# Tuning a helical minibinder against a hemerythrin domain protein

The target is a hemerythrin domain-containing protein from Actinomycetota.

Target sequence: MPTNSELIALIGKFESEHVEVREALAKIDAGVAARDEAAVRSALADSNTVLVSGLDEHSSAEDDVLFPGVASLLGQGMLDVFVEEHVRILALRNQIYASMEKGVPDYEGCSDFSELLSSHIDREDSMLFPAARGMLSD

Starting minibinder sequence: SKSKLKKKIKKIKKFKKLFLKQAKKFLKKFKKQAKKAKSEGSKKKLKKAIKRYIKDFKLFRALFLNIVKAILRRP

Predicted starting complex, target first:
Amino acid sequence: MPTNSELIALIGKFESEHVEVREALAKIDAGVAARDEAAVRSALADSNTVLVSGLDEHSSAEDDVLFPGVASLLGQGMLDVFVEEHVRILALRNQIYASMEKGVPDYEGCSDFSELLSSHIDREDSMLFPAARGMLSD
Amino acid sequence: SKSKLKKKIKKIKKFKKLFLKQAKKFLKKFKKQAKKAKSEGSKKKLKKAIKRYIKDFKLFRALFLNIVKAILRRP
């Protein structure tokens, strides 16, 4: 089981990764707003590492390491909401990449993905992570 | 003891301050999204903003209550 110090370090790593995710989402959002298929394709291709393998590793580390490590402090039922959001986020990610591979831009799917993921990481950065840090720092 | 309770109350007040600050940010974000949805005439976007705000507020409240309980249960 990770120590409190290790969990705090993991939170810091996740916050840094969220910066990269927000940058990727901004590129997607710009292409969607312009209804520019080439811009959306380029944004998805350029952000592939961050949004595919990076997002898988990030969400798995939250689900399998951080959330279990803080469940007694923050409440499993509340954390289950974030775990369920991970499922939906990854499904939308798969949907928009599959659609782009078929040459059909899914503007609504990209918008839904960006909105869900950005609101998810906003809740983590502004509420969940500060709460976890505060409880772990005793 | 009185000393242990005072420490718990001080910690709860610190989290309360944090959560009130974040609640103001969520409300500002909602107001911005709602204003944009209204200016675009989009009932779909307005409903989405309302649902998101309600979800954010419910999670914020649940998290705060869980933390209060966890602090009060400490020896």

Every structure and outcome here is a computed prediction, not a laboratory measurement.

## 1. L59V/I67L

The L59V/I67L variant is predicted to bind far more weakly than the starting design, which remains the parent sequence. Both positions lie on the binder's second helix. Leu59 rests against target Val81 and Arg123, while the shorter valine keeps only Arg123. Ile67 meets target Leu74, Ala131 and Met135, while leucine keeps only Ala131. Lost hydrophobic packing probably explains the drop, though either mutation could be responsible.

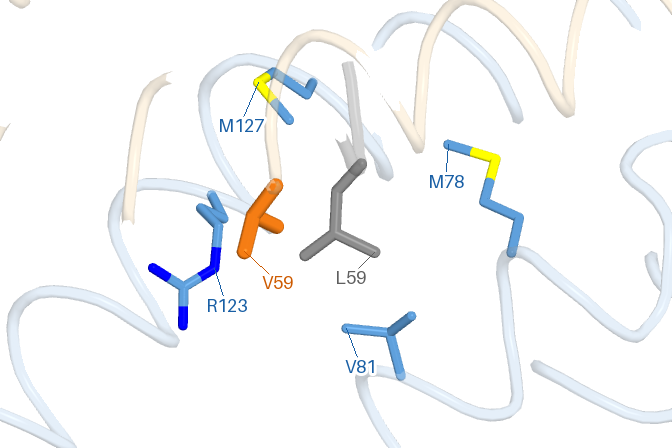
L59V near target Met78, Val81, Arg123 and Met127, with the old side chain in gray, the new one in orange and target residues in blue. Only one of the repeated predictions is pictured each time, with dashes for its possible hydrogen bonds; some don't hold up in repeat predictions, and the text doesn't count them.

## 2. A70T/I71A

With A70T/I71A, near the end of the second helix, predicted binding is much weaker. Ala70 only grazes target Leu73 and Met135, whereas threonine presses against both and hydrogen bonds to the Leu73 backbone. Next door, trimming Ile71 to alanine removes most of its contact with target Met135. That loss may outweigh the new bond, or threonine may itself fit poorly.

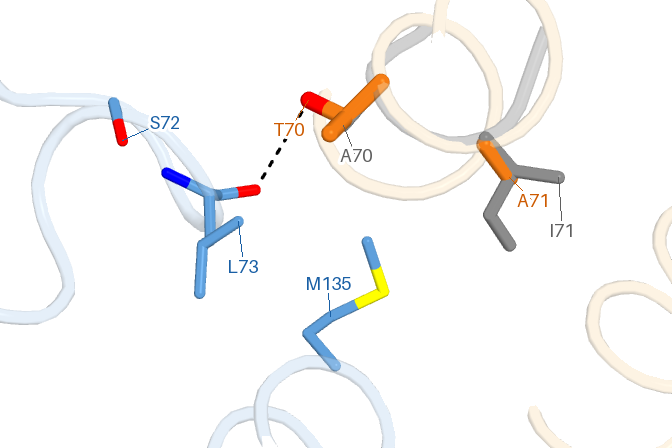
A70T and I71A beside target Ser72, Leu73 and Met135.

## 3. F15G

F15G, on the first helix, is predicted to bind more weakly. The Phe15 ring covers target Ala131, Gly134 and Met135, a surface that glycine has no side chain to reach. The binder shifts its pose, leaving Gly15 in faint contact with target Met127, and binder Lys11 loses its hydrogen bond to the target's Gly134 backbone. The ring seems to help seat this helix.

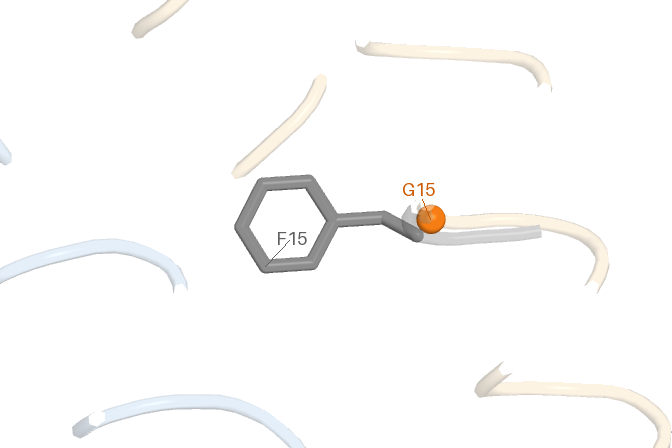
F15G, with the old binder laid onto the new pose and no target residue close enough to draw.

## 4. F19L/K55R

Combining F19L and K55R leaves predicted binding about the same, and neither is kept. On the first helix, Phe19 contacts target Ala131, while leucine only brushes target Met127. On the second, Arg55 preserves the lysine's salt bridge to target Glu85, but its positive charge now lies near target Arg88 as well as Arg123. Both basic side chains thus face a mix of attraction and repulsion.

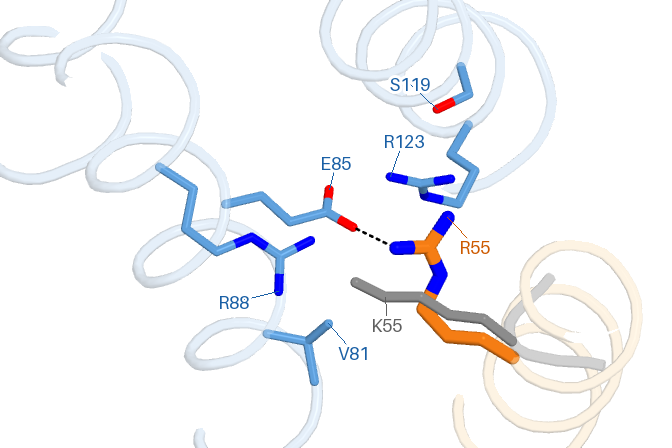
K55R among target Val81, Glu85, Arg88, Ser119 and Arg123.

## 5. K55L/I67V

The K55L/I67V variant is predicted to bind more tightly and becomes the parent sequence. Leu55 gives up the salt bridge to target Glu85 and sits lightly against target Val81, Glu85 and Arg123, with no charge to repel the arginine. Val67 keeps target Met135 but lets go of Leu74 and Ala131.

New packing appears elsewhere: binder Gln22, Ala62 and Leu63 reach target Met127, Met78 and Leu128, respectively. Less repulsion or less bulk may let the helices settle closer, but the gain cannot be assigned to either mutation alone.

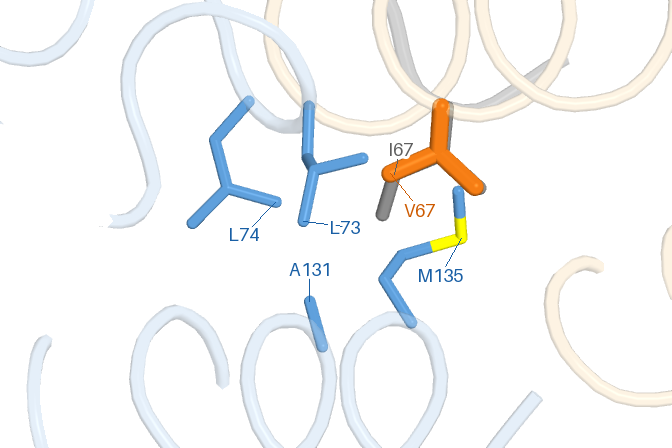
I67V with target Leu73, Leu74, Ala131 and Met135.

## 6. L18F/I71F

Against the new parent sequence, L18F/I71F is predicted to bind more weakly. On the first helix, Phe18 lies against target Pro130 as leucine does. Phe71 retains target Met135 and adds Asp138. However, binder Phe15 loses target Ala131, binder Gln22 loses target Met127, and the binder's Lys11 hydrogen bond disappears. One or both rings may be nudging the first helix out of place.

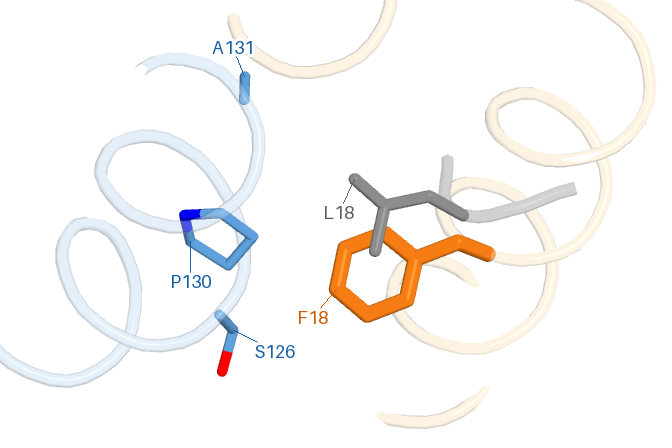
L18F next to target Ser126, Pro130 and Ala131.

## 7. K48F

K48F makes little difference to predicted binding and is not carried forward. Lys48, early in the second helix, forms salt bridges with target Asp112 and Glu115. Phenylalanine replaces these with simple packing against Glu115, and binder Arg52 also loses its salt bridge to that glutamate. These charge pairs seem to contribute little, as is common when water competes for them.

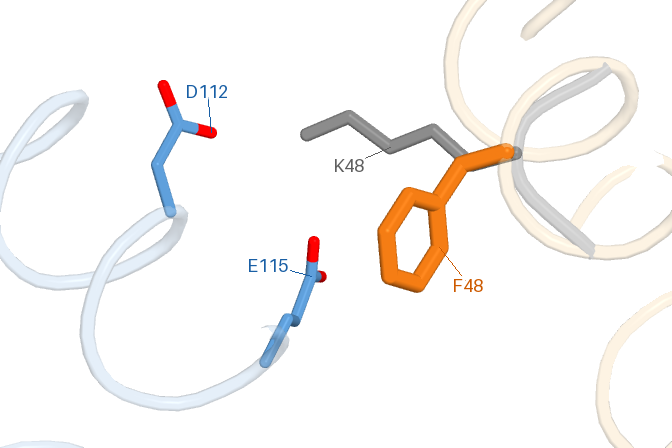
K48F opposite target Asp112 and Glu115.

## 8. F15T

For F15T, the prediction is much weaker binding. Threonine makes no lasting contact with the target, so the ring's packing against target Ala131, Gly134 and Met135 is gone. Binder Phe19 also loses touch with Ala131. Like glycine, this small polar side chain appears unable to span the distance to a largely nonpolar patch.

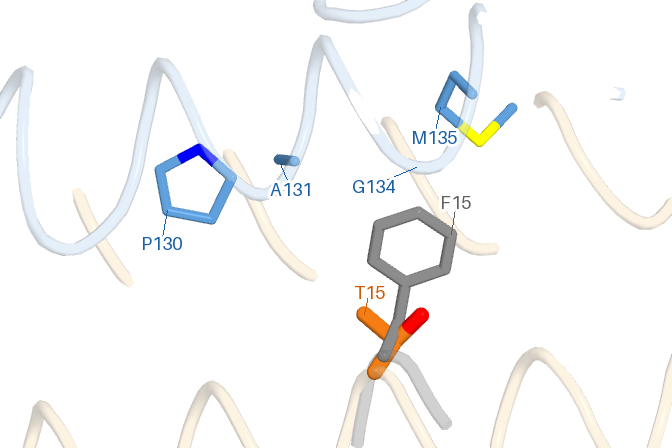
F15T with target Pro130, Ala131, Gly134 and Met135.

## 9. F19D

The F19D variant is predicted to bind more weakly. In this parent sequence, Phe19 leans on target Met127 and Ala131. Aspartate holds neither, and binder Leu63 slips away from target Leu128. Since leucine is tolerated at position 19 alongside K55R, the likely problem is a short, charged group beside a hydrophobic surface, more than the missing ring.

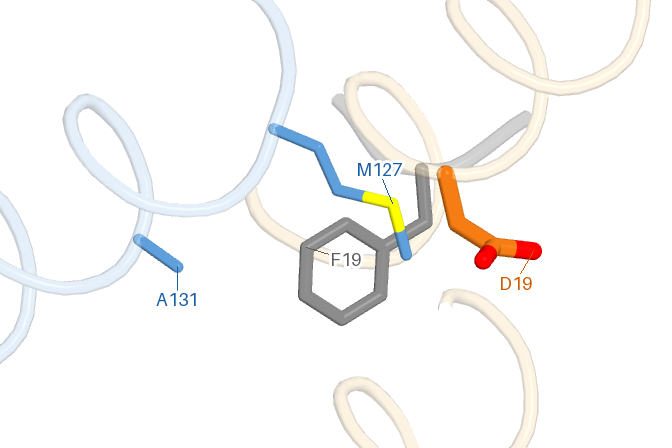
F19D near target Met127 and Ala131.

## 10. F15W

With F15W, the binder is predicted to bind far more weakly. Tryptophan covers the same target residues as phenylalanine: Ala131, Gly134 and Met135. The losses are elsewhere, in the hydrogen bond from binder Lys11 to target Gly134 and the packing of binder Gln22 and Leu63 against target Met127 and Leu128. The larger ring may prop the interface apart. Together with glycine and threonine, it suggests a narrow size preference at position 15.

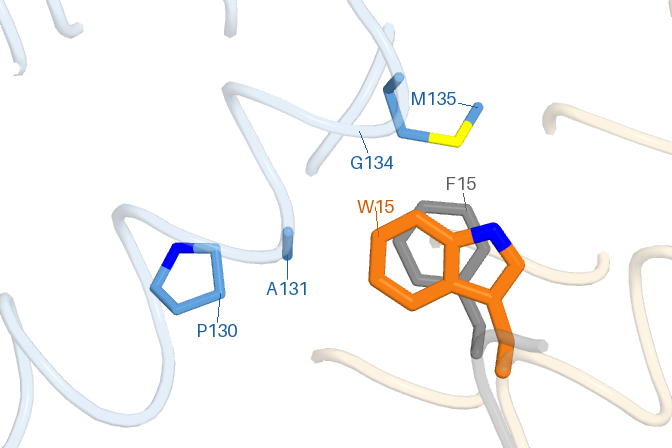
F15W beside target Pro130, Ala131, Gly134 and Met135.

## 11. A70M

A70M sharply weakens predicted binding. Alanine already contacts target Leu73 in this parent sequence, and methionine finds no additional partner. Farther back along the helix, binder Ala62 loses target Met78 and binder Leu63 loses target Leu128. There may be room for only a small side chain at position 70, which would also fit the earlier variant containing threonine.

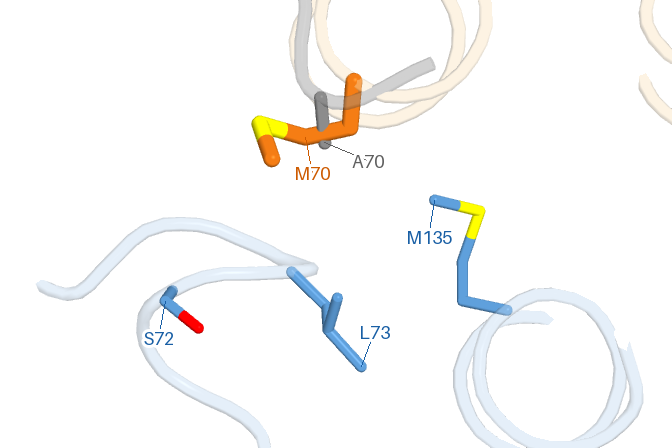
A70M alongside target Ser72, Leu73 and Met135.

## 12. L55S

The L55S mutation gives a design that is predicted to bind more weakly. Leucine only skims target Val81, Glu85 and Arg123, but serine has no stable partner at all. Binder Ala62 separates from target Met78, and the salt bridge between binder Lys44 and target Glu108 breaks. Leucine's light contact may matter, as may its greater tendency to form a helix.

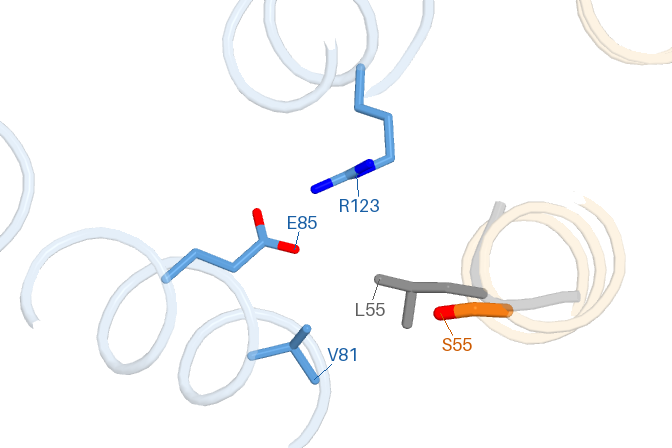
L55S near target Val81, Glu85 and Arg123.

## 13. K48S

K48S is predicted to bind about as tightly as the parent sequence, which keeps its lysine. Serine gives up the salt bridges to target Asp112 and Glu115 and puts nothing in their place. With a large nonpolar residue and a small polar one both tolerated, position 48 looks peripheral to the interaction.

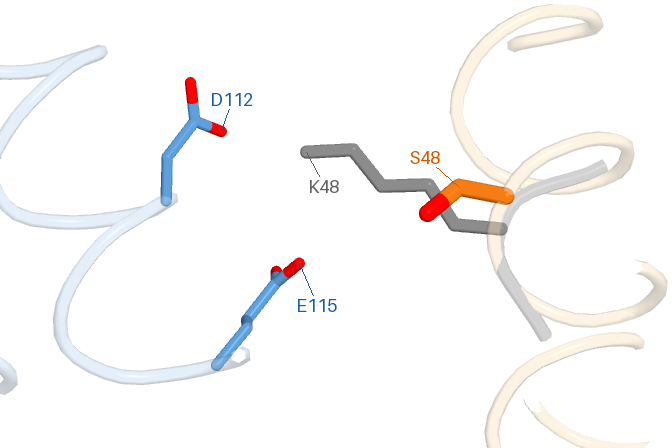
K48S opposite target Asp112 and Glu115.

## 14. R52K

After R52K, predicted binding is essentially unchanged, so arginine stays. Arg52, a helical turn beyond Lys48, forms a salt bridge with target Glu115 and touches target Ser119. Lysine keeps the positive charge and the Ser119 contact but drops the bridge. This is further evidence that pairing with Glu115 adds little.

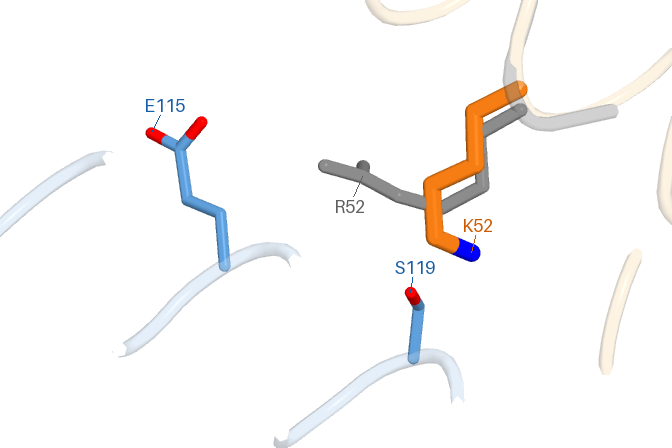
R52K with target Glu115 and Ser119.

## 15. L55Q/L63M

The L55Q/L63M variant is predicted to bind far more weakly. Gln55 loses the light contacts that leucine makes. Leu63, on the second helix, nestles among target Leu74, Met78, Met127, Leu128 and Ala131, and methionine keeps all but Leu74. Binder Leu59 also parts from target Arg123, and binder Lys44 and Lys48 lose salt bridges to target Glu108 and Asp112. Flexible methionine may fill this hydrophobic site less well, but L55S shows that changing position 55 alone can hurt.

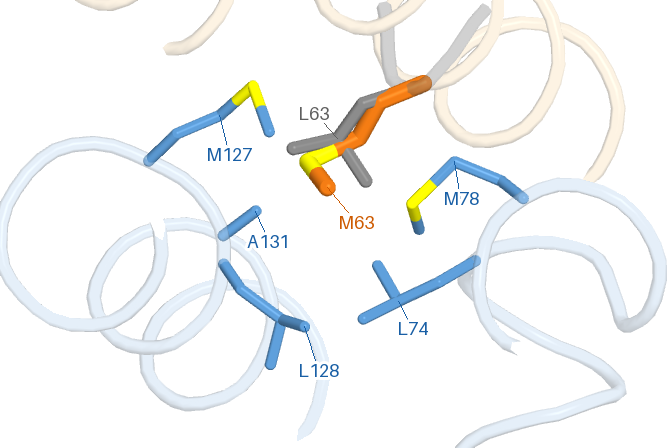
L63M among target Leu74, Met78, Met127, Leu128 and Ala131.

## 16. L55I/L63F

Pairing L55I with L63F produces a large drop in predicted binding. Ile55 makes no persistent target contact, while Phe63 keeps all of leucine's neighbors. Binder Gln22 gains a hydrogen bond to target Ser126, but binder Phe19, Phe26 and Asn66 lose their packing against target Ala131, Arg123 and Leu74, respectively. A bulky central ring could be lifting its surroundings, although the branched isoleucine may share the blame.

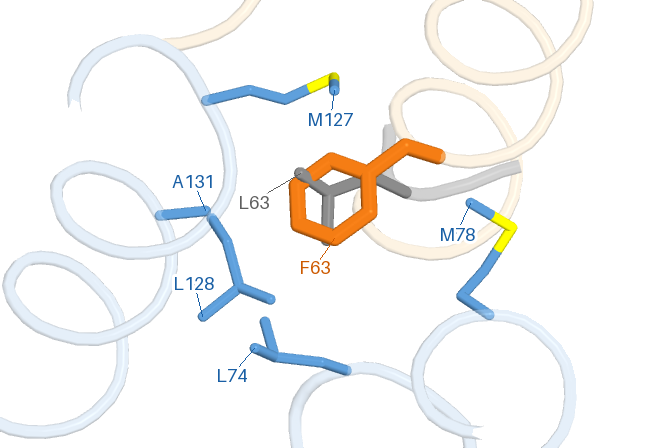
L63F among target Leu74, Met78, Met127, Leu128 and Ala131.

## 17. L18Y

With L18Y, the binder is predicted to bind more tightly, and the mutation joins the parent sequence. Tyrosine keeps leucine's contact with target Pro130, extends to target Ser126 and hydrogen bonds to that serine's backbone. Binder Phe26 also gains Ser126, although binder Gln22 and Leu63 lose target Met127 and Leu128.

The hydroxyl is a plausible source of the gain, since Phe18 makes no such bond. That comparison is imperfect, however, because the phenylalanine variant also carries I71F.

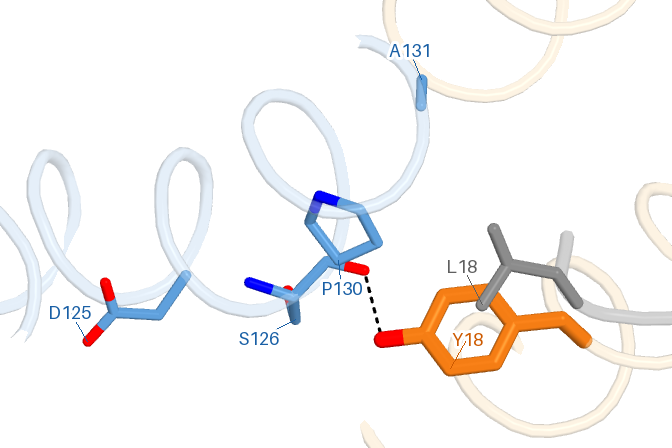
L18Y beside target Asp125, Ser126, Pro130 and Ala131.

## 18. D56T

D56T leaves predicted binding roughly level with the updated parent sequence and is not kept. Asp56, midway along the second helix, forms a salt bridge with target Arg123. Threonine instead hydrogen bonds to the same arginine and lies against it. A neutral polar partner apparently serves about as well as a charged one.

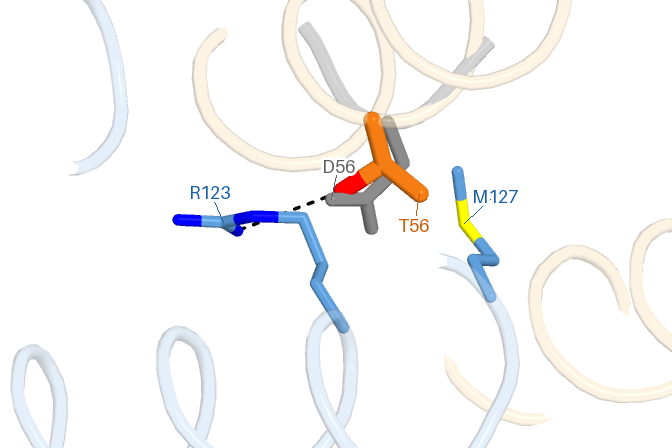
D56T near target Arg123 and Met127.

## The resulting design

The best design overall is variant 17, which carries L18Y/K55L/I67V. It is predicted to bind more tightly than the starting design, and its interface is modelled with confidence.

Final sequence: SKSKLKKKIKKIKKFKKYFLKQAKKFLKKFKKQAKKAKSEGSKKKLKKAIKRYILDFKLFRALFLNVVKAILRRP

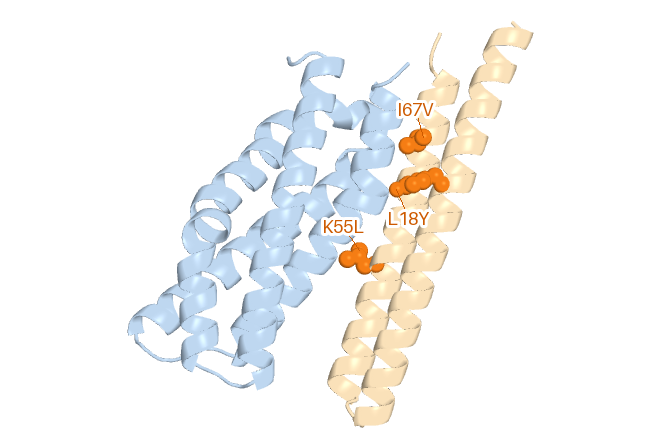
The whole final complex, with the target in pale blue, the binder in pale orange and the side chains changed by L18Y/K55L/I67V as orange spheres.

## What this target wants from a binder

The predictions favor closely fitted hydrophobic side chains on both helices. On the first, the clearest preference is for Phe15 over target Ala131, Gly134 and Met135, where smaller and larger replacements both fare worse. Position 19 is best kept hydrophobic, and position 18 favors tyrosine, which can rest on target Pro130 while bonding to the target's Ser126 backbone.

On the second helix, the favored arrangement places Leu55 and Leu59 against target Val81, Leu63 between target Leu74, Met78 and Met127, and Val67 and Ile71 against target Met135. A small Ala70 sits beside target Leu73. Single mutations support the choices at positions 55 and 70, while the others rest on paired mutations and are less certain.

The salt bridges tested appear to matter less, since those at binder positions 48, 52 and 56 can each be given up with little predicted effect. The changes to avoid are added bulk at positions 15 and 70, a small residue at 15, a negative charge at 19 and a small polar residue at 55. Even a replacement that keeps all its own contacts can weaken predicted binding, so its effect on the rest of the interface deserves as much attention as its local fit.